The target is bacterial F0F1 ATP synthase subunit epsilon.

Target sequence: MLLKLKIADKKKLIFEGETDFCELPAQSGIEGVMPKHVNFISNLVKGLIKYKTDGTIKEIEVLSGGFAEVSNDNVNILLDS

Starting nanobody, numbered sequentially: QLQLQESGPGLVKPSETLSLTCTVSGGSVSSSGYVWGWIRQPPGKGLEWIGHILDEDFATYNPSLENRVTISVDTSKNQFSLKLSSVTAADTAVYYCARGDYRGGSSHSFDVRGQGTLVTVSS

This is the structural model for those sequences.
């Protein structure tokens, strides 16, 4: 089972694809996300988004913040910068 | 039914590496959807999350400890471990191993925890 992960900022798409899991620097702490995760909405803080795609761990830096929504195995992220 | 038991030295000298093992029984460290983690409680203080591991290739650590901590899993022994390097007296605490549900919200929420083991850092 896979998540559909989309990461963008105001100007461009940074990543869109399927991922085994991701980890988000959420406001309440580091939030792990796998398929069948409960619905979840949070601001993001400075830190790393980590995700596994094609057997490889990838990282995207959250520099100043962002927003994440998790529902129905979709993870949608909009970064502030 | 699932049980977690910490093992390792209760006394560690300053500057050395604290090393603990958690033995899992009544379940498997390879079970999908779970993370295996370490928390600690220094004397007179609250619980502090150290980190957790999802699989051999993916562990996440408390940023304040990240440069000194390694968590590993050994599926053949059904164990996972903690190594914390360059310890000082500030690392004296009761250490707990724990399991968390990666699908349930915060990855800091552990639903099963071991009994805890006191590790004292002293010369």
């Amino acid at each position: 089972m896979l998540l559909k992960l989309k990461i963008a900022d105001k100007k461009k798409l940074i990543f869109e694809g399927e991922t085994d899991f991701c980890e988000l620097p959420a406001q309440s702490g580091i939030e792990g996300v796998m398929p069948k995760h409960v619905n979840f909405i949070s601001n993001l803080v400075k830190g790393l988004i980590k995700y596994k795609t094609d057997g490889t761990i990838k990282e995207i830096e959250v520099l100043s913040g962002g927003f994440a929504e998790v529902s129905n195995d979709n993870v949608n992220i909009l970064l502030d910068s | 039914q699932l049980q977690l038991q910490e093992s390792g030295p209760g006394l560690v000298k300053p500057s050395e590496t604290l090393s603990l093992t958690c033995t899992v029984s009544g379940g498997s460290v390879s079970s999908s959807g779970y993370v295996w983690g370490w928390i600690r409680q220094p004397p007179g203080k609250g619980l502090e999350w150290i980190g957790h591991i999802l699989d051999e290739d993916f562990a996440t650590y408390n940023p304040s400890l990240e440069n000194r901590v390694t968590i590993s899993v050994d599926t053949s022994k059904n164990q996972f471990s903690l190594k914390l390097s360059s310890v000082t007296a500030a690392d004296t605490a009761v250490y707990y191993c724990a399991r968390g549900d990666y699908r349930g919200g915060s990855s800091h929420s552990f639903d099963v925890r071991g009994q805890g083991t006191l590790v004292t850092v002293s010369s």

All structures here are modelled, so read every effect on binding as a prediction rather than a measurement.

## Step 1: Y102F

The binder's Tyr102, in CDR3, hydrogen-bonds to target Glu23 and rests against Gly32, Val33 and Met34. Should Y102F be considered a downgrade from the starting design, our first reference?

Result: No, it is a predicted upgrade and becomes the reference. Phe102 loses the hydroxyl's bond but adds packing against target Phe21 and Glu23, plus a backbone hydrogen bond with Gly32. This largely nonpolar patch seems to prefer a ring without a polar tip.

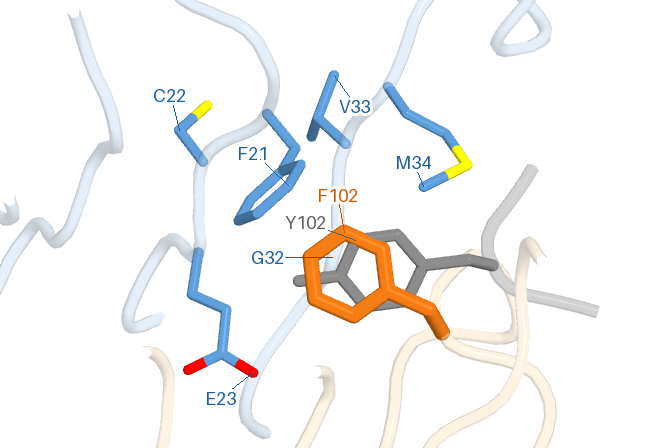
Y102F, with the old side chain gray, the new one orange, and target residues including Phe21, Glu23 and Met34 blue. In every panel, a dashed line is a polar contact in that particular model; the text goes by what most predictions agree on, which may be fewer bonds.

## Step 2: R103H, G105Y and S107P

In CDR3, Arg103 lies against target Met34 and His37, the Gly105 backbone hydrogen-bonds to target Glu31, and Ser107 touches target Ile30. Is binding enhanced by combining R103H, G105Y and S107P?

Result: No, predicted binding is diminished. His103 keeps only the Met34 contact, while Tyr105 and Pro107 merely graze the target. The lost hydrogen bond and looser packing may explain this, though no single replacement can be blamed.

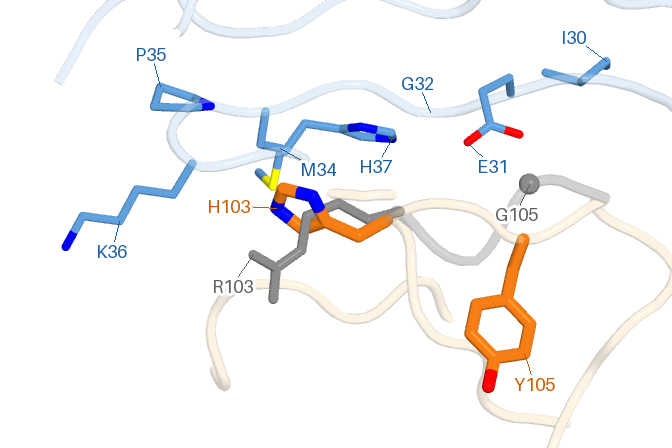
R103H and G105Y beside target Ile30, Glu31, Met34 and His37.

## Step 3: F102N

The binder's Phe102 sits against target Phe21, Glu23, Gly32, Val33 and Met34. Is F102N, which introduces a small amide, expected to be affinity-enhancing or affinity-reducing?

Result: It is expected to be strongly reducing. The variant cannot be placed reliably on the target, so its contacts are unknown. Asparagine is probably too short and polar to stand in for the ring.

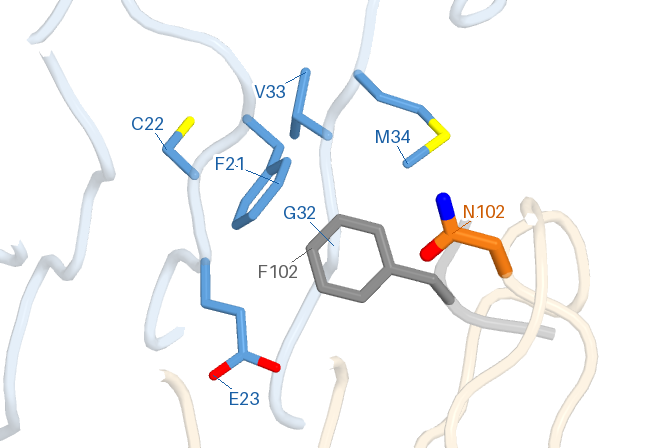
F102N overlaid on the earlier design's pose, near target Phe21, Glu23 and Met34.

## Step 4: F102T

F102T puts a short, branched side chain where the same CDR3 ring spans target Phe21 and Met34. How would you characterise its impact on the bound state?

Result: The modelled bound state is greatly destabilised, and no dependable arrangement emerges. Together with the asparagine result, this suggests that the site needs a broad nonpolar surface, which threonine's methyl group cannot supply.

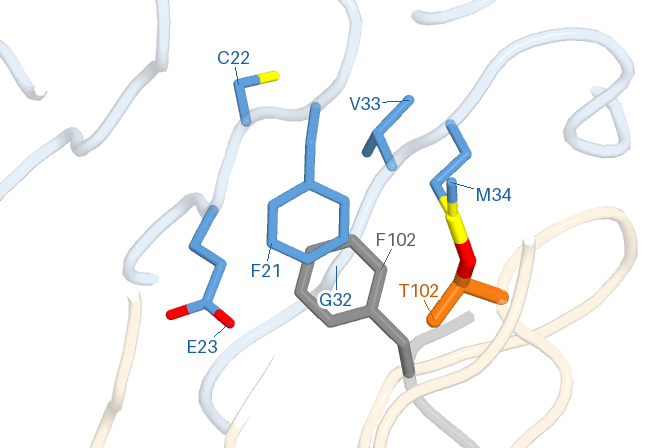
F102T with target Phe21, Gly32, Val33 and Met34.

## Step 5: D57A

Asp57, in the binder's CDR2, touches the target's Ile57. Should D57A, which removes its carboxylate, count as a downgrade from the reference?

Result: Yes, a large predicted downgrade, leaving the binder's position uncertain. The Ile57 contact alone hardly explains so big an effect. The aspartate may support the loop's shape or complement nearby target lysines.

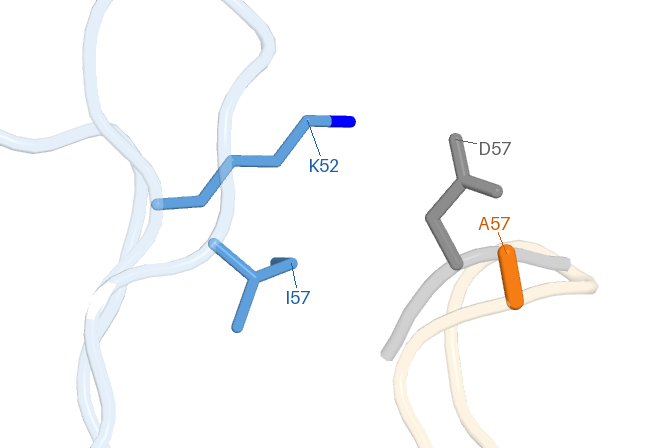
D57A near target Lys52 and Ile57.

## Step 6: R103Q, G105N and S107N

The binder's Arg103 still meets target Met34 and His37, with Gly105 bonded to target Glu31 and Ser107 against target Ile30. Is binding enhanced by the amide replacements R103Q, G105N and S107N?

Result: Yes, predicted binding is enhanced, and all three enter the reference. Gln103 hydrogen-bonds to the Met34 backbone while still touching His37, Asn107 bonds to the Ile30 backbone, and Asn105 only brushes target Ser28 and Glu31. Amides pair well with exposed main chain, a plausible source of the gain, but the credit belongs to the set.

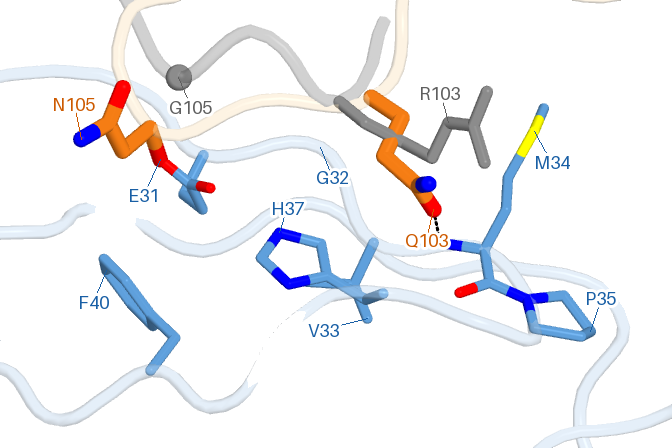
R103Q and G105N beside target Glu31, Met34 and His37.

## Step 7: F58K

Phe58 of CDR2 lies across target Phe21, Glu23, Lys50 and Ile57. Is F58K expected to raise or lower affinity?

Result: It is expected to lower it sharply, and the model settles on no trustworthy complex. Lysine could in principle pair with Glu23, but it removes a flat packing surface and may bring positive charge too close to Lys50.

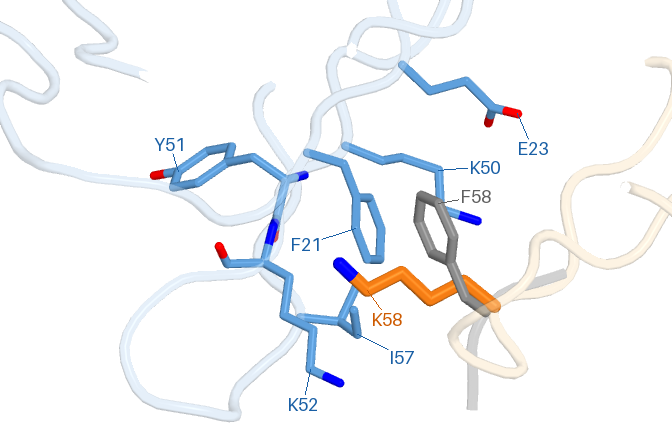
F58K overlaid on the earlier design's pose, among target Phe21, Glu23, Lys50 and Ile57.

## Step 8: S106V

Ser106 of CDR3 makes only glancing contact with target Ile30. How would you describe the impact of S106V on the bound state?

Result: The bound state is predicted to be stabilised, and Val106 joins the reference. It packs against Ile30, and their backbones form a hydrogen bond. Valine favors an extended backbone, so it may align this segment with the target strand while giving isoleucine a nonpolar partner.

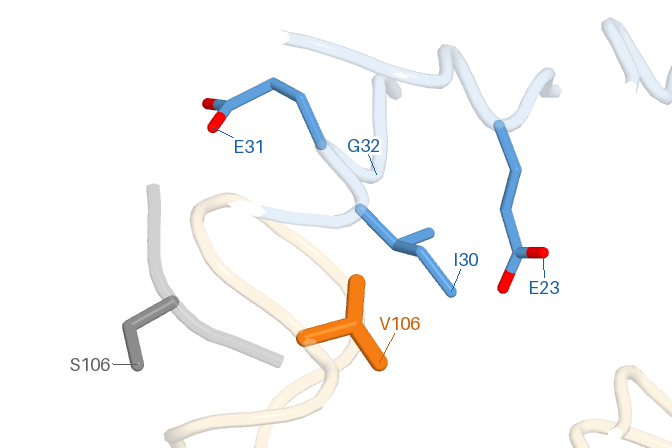
S106V, with the old binder overlaid on the new pose, beside target Ile30, Glu31 and Gly32.

## Step 9: D55S, T60E and N105Y

In CDR2, Asp55 forms a salt bridge with target Lys52, and Thr60 hydrogen-bonds to target Glu23 and Lys50. In CDR3, Asn105 now bonds to the backbone of target Ser28. Is the combination of D55S, T60E and N105Y a downgrade?

Result: Yes, a large predicted downgrade. Glu60 gains a salt bridge with Lys50 but sits close to the like-charged Glu23, while Ser55 and Tyr105 scarcely reach the target. The binder's Trp49, His52 and Ala59 also lose contacts. Charge repulsion and the missing Asp55 bridge are likely contributors, though their effects cannot be separated.

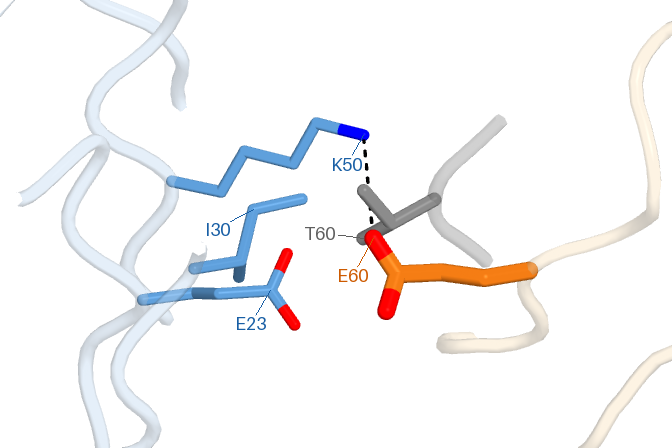
T60E with target Glu23, Ile30 and Lys50.

## Step 10: N107T

The binder's Asn107 leans on target Ile30 and hydrogen-bonds to its backbone. Is binding enhanced by N107T?

Result: No, predicted binding is essentially unaltered, and the reference keeps asparagine. Thr107 retains the packing without the hydrogen bond, which suggests that this bond adds little here.

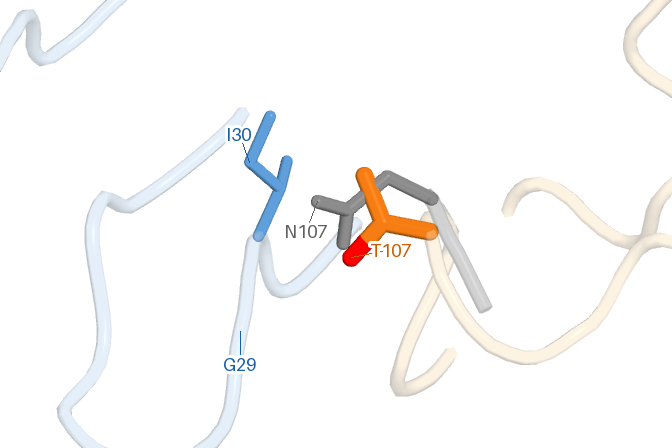
N107T beside target Gly29 and Ile30.

## Step 11: V106Y

The binder's Val106 engages target Ile30 through both side chain and backbone. Is V106Y expected to be affinity-enhancing or affinity-reducing?

Result: It is expected to be strongly reducing. Tyr106 keeps those interactions, reaches target Gly32 and hydrogen-bonds to target Glu23, yet the binder's Asn107 loses its hold on Ile30. The bulky ring may disturb the loop's fit at a cost that its extra contacts cannot repay.

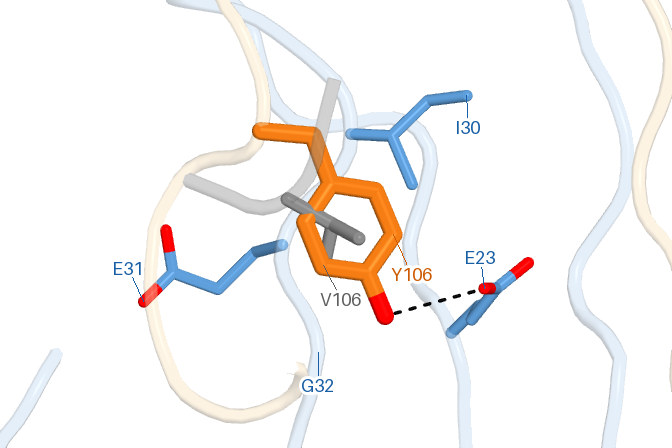
V106Y with target Glu23, Ile30 and Gly32.

## Step 12: L54V

Leu54 of CDR2 rests on target Phe21. What does shortening it through L54V do to the bound state?

Result: The modelled bound state is about as stable as before, so leucine stays. Val54 still touches Phe21, and the binder's Asp55 and Phe58 gain contacts with target Phe21 and Lys52, respectively. A smaller nonpolar group apparently does much the same job.

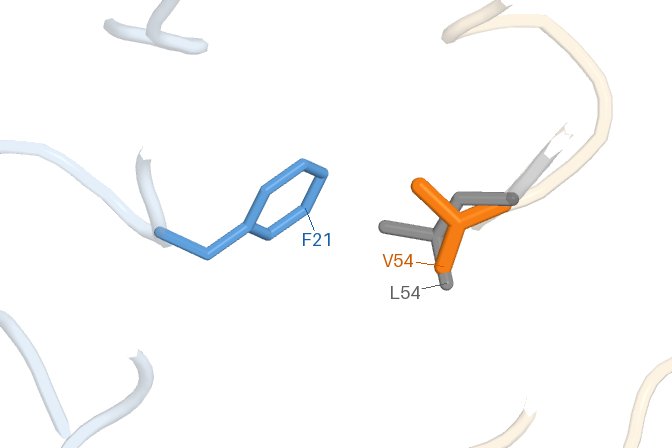
L54V beside target Phe21.

## Step 13: F102Y

The binder's Phe102 now contacts target Phe21, Glu23, Gly32 and Met34. With its CDR3 neighbors changed, should restoring the hydroxyl through F102Y be considered a downgrade?

Result: Yes, the predicted downgrade is large. Tyr102 keeps the packing and hydrogen-bonds to the backbone of target Cys22, while the binder's Gln103 shifts its bond from the backbone of target Met34 to that of His37. The contacts do not readily explain the drop, but stripping water from the hydroxyl may cost more than its bond returns.

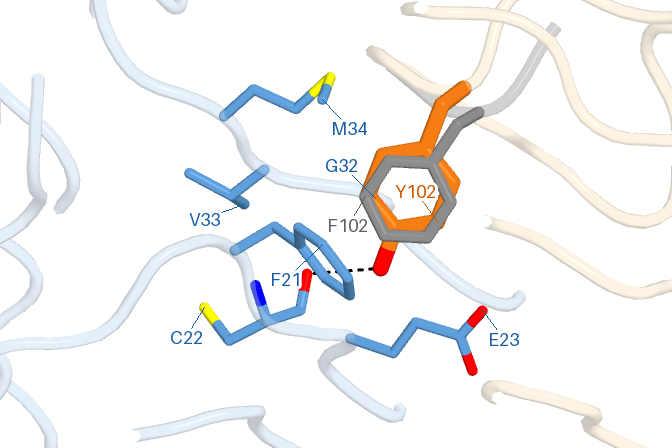
F102Y among target Phe21, Cys22, Glu23 and Met34.

## Step 14: L54F

The binder's Leu54 still has Phe21 as its target partner. Is binding enhanced when L54F puts an aromatic ring there?

Result: Yes, it is predicted to be enhanced, and Phe54 is carried forward. The ring reaches target Met34 as well as Phe21. The binder's Asp55 and Phe58 gain the same contacts as they did with valine, so the ring's greater reach is the likelier explanation.

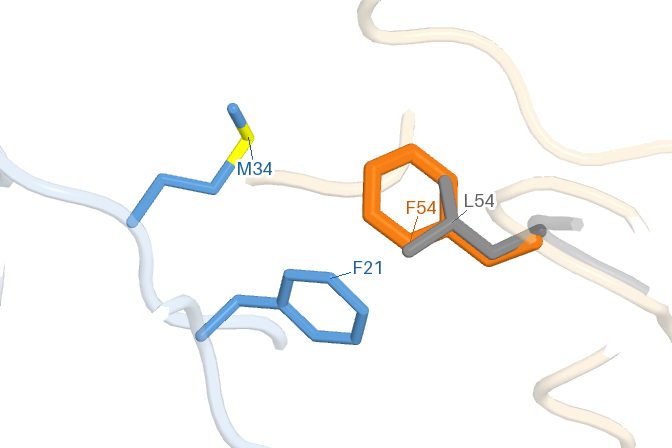
L54F with target Phe21 and Met34.

## Step 15: V106L

Val106 of CDR3 lies against target Ile30, their backbones hydrogen-bonded. Is V106L, a longer but still nonpolar replacement, expected to enhance or reduce affinity?

Result: It is expected to reduce it. Leu106 keeps the Ile30 interactions and extends to target Glu23 and Gly32, but the binder's Asn107 stops packing against Ile30. This echoes tyrosine at a smaller cost and suggests that room here is limited.

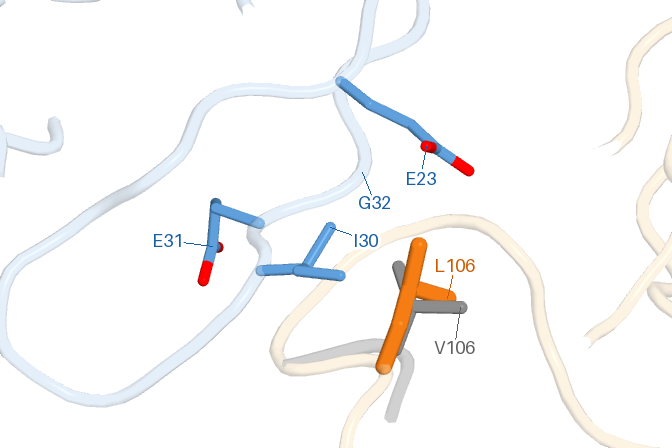
V106L beside target Glu23, Ile30 and Gly32.

## Step 16: G104R

Gly104 of CDR3 shares a main-chain hydrogen bond with target Gly32. How would you characterise the impact of G104R on the bound state?

Result: The bound state is predicted to be destabilised. Arg104 only skims target Val38. Although the binder's Phe102 picks up a backbone bond with Gly32, binder positions 104, 105 and 106 all lose their bonds to the target backbone. Glycine probably permits a close approach or loop shape that arginine cannot match.

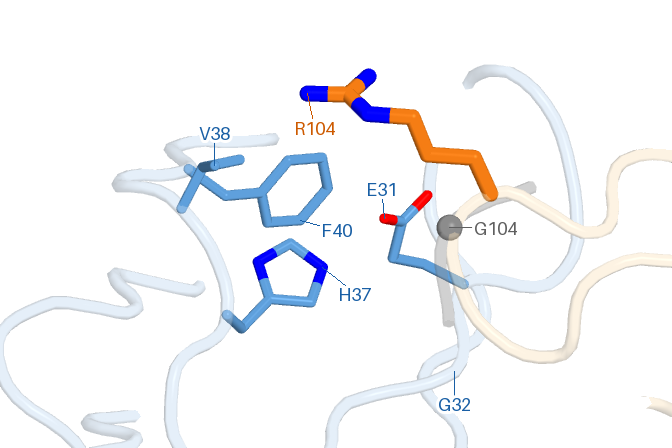
G104R near target Gly32, His37 and Val38.

## Step 17: F102Y, Q103H and N107F

In CDR3, Phe102 covers the patch around target Phe21, while Gln103 and Asn107 bond to the target backbone at Met34 and Ile30, respectively. Do F102Y, Q103H and N107F together amount to a downgrade?

Result: Yes, a large predicted downgrade. Tyr102 hydrogen-bonds to target Glu23, but His103 keeps only its packing against Met34, and Phe107 finds no lasting contact. Tyrosine alone was costly in step 13 and may account for much of this, though the lost amide contacts could also matter.

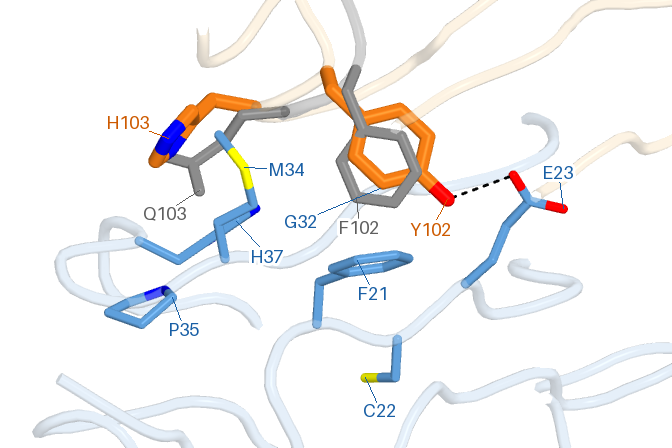
F102Y and Q103H with target Phe21, Glu23, Met34 and His37.

## What the target wants

The best design carries L54F, Y102F, R103Q, G105N, S106V and S107N. It is predicted to bind far better than the start, and its interface is modelled with confidence.

Final sequence: QLQLQESGPGLVKPSETLSLTCTVSGGSVSSSGYVWGWIRQPPGKGLEWIGHIFDEDFATYNPSLENRVTISVDTSKNQFSLKLSSVTAADTAVYYCARGDFQGNVNHSFDVRGQGTLVTVSS

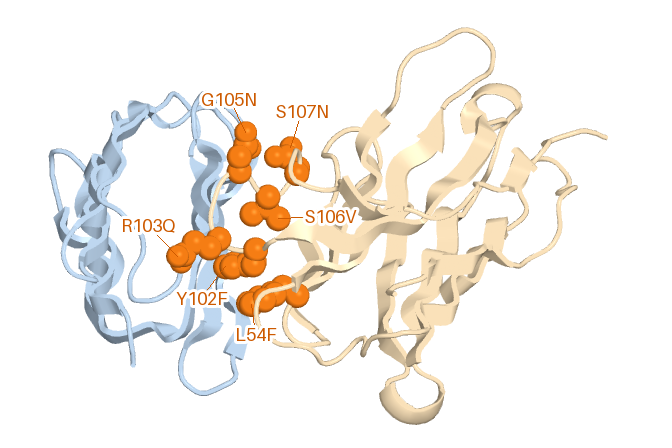
The final complex, with the target pale blue, the binder pale orange and the side chains that differ from the start as orange spheres.

The predictions favor phenylalanines at binder positions 54, 58 and 102, gathered around target Phe21, with 54 and 102 also covering Met34. Beside these rings, they favor keeping CDR2's polar network. In the final model, Asp55 and Asp57 pair with target Lys52, while the binder's His52 and Thr60 hydrogen-bond to target Glu23.

Along CDR3, the predictions favor a close fit to the target backbone: glycine at 104, a compact valine at 106 against target Ile30, and amides, as a set, at 103, 105 and 107. Threonine serves about equally well at 107.

They disfavor tyrosine or small polar residues at binder position 102, lysine at 58, alanine at 57, and added bulk at 104 or 106. An acid at 60, next to target Glu23, is also suspect, though it appears only in combination with other replacements.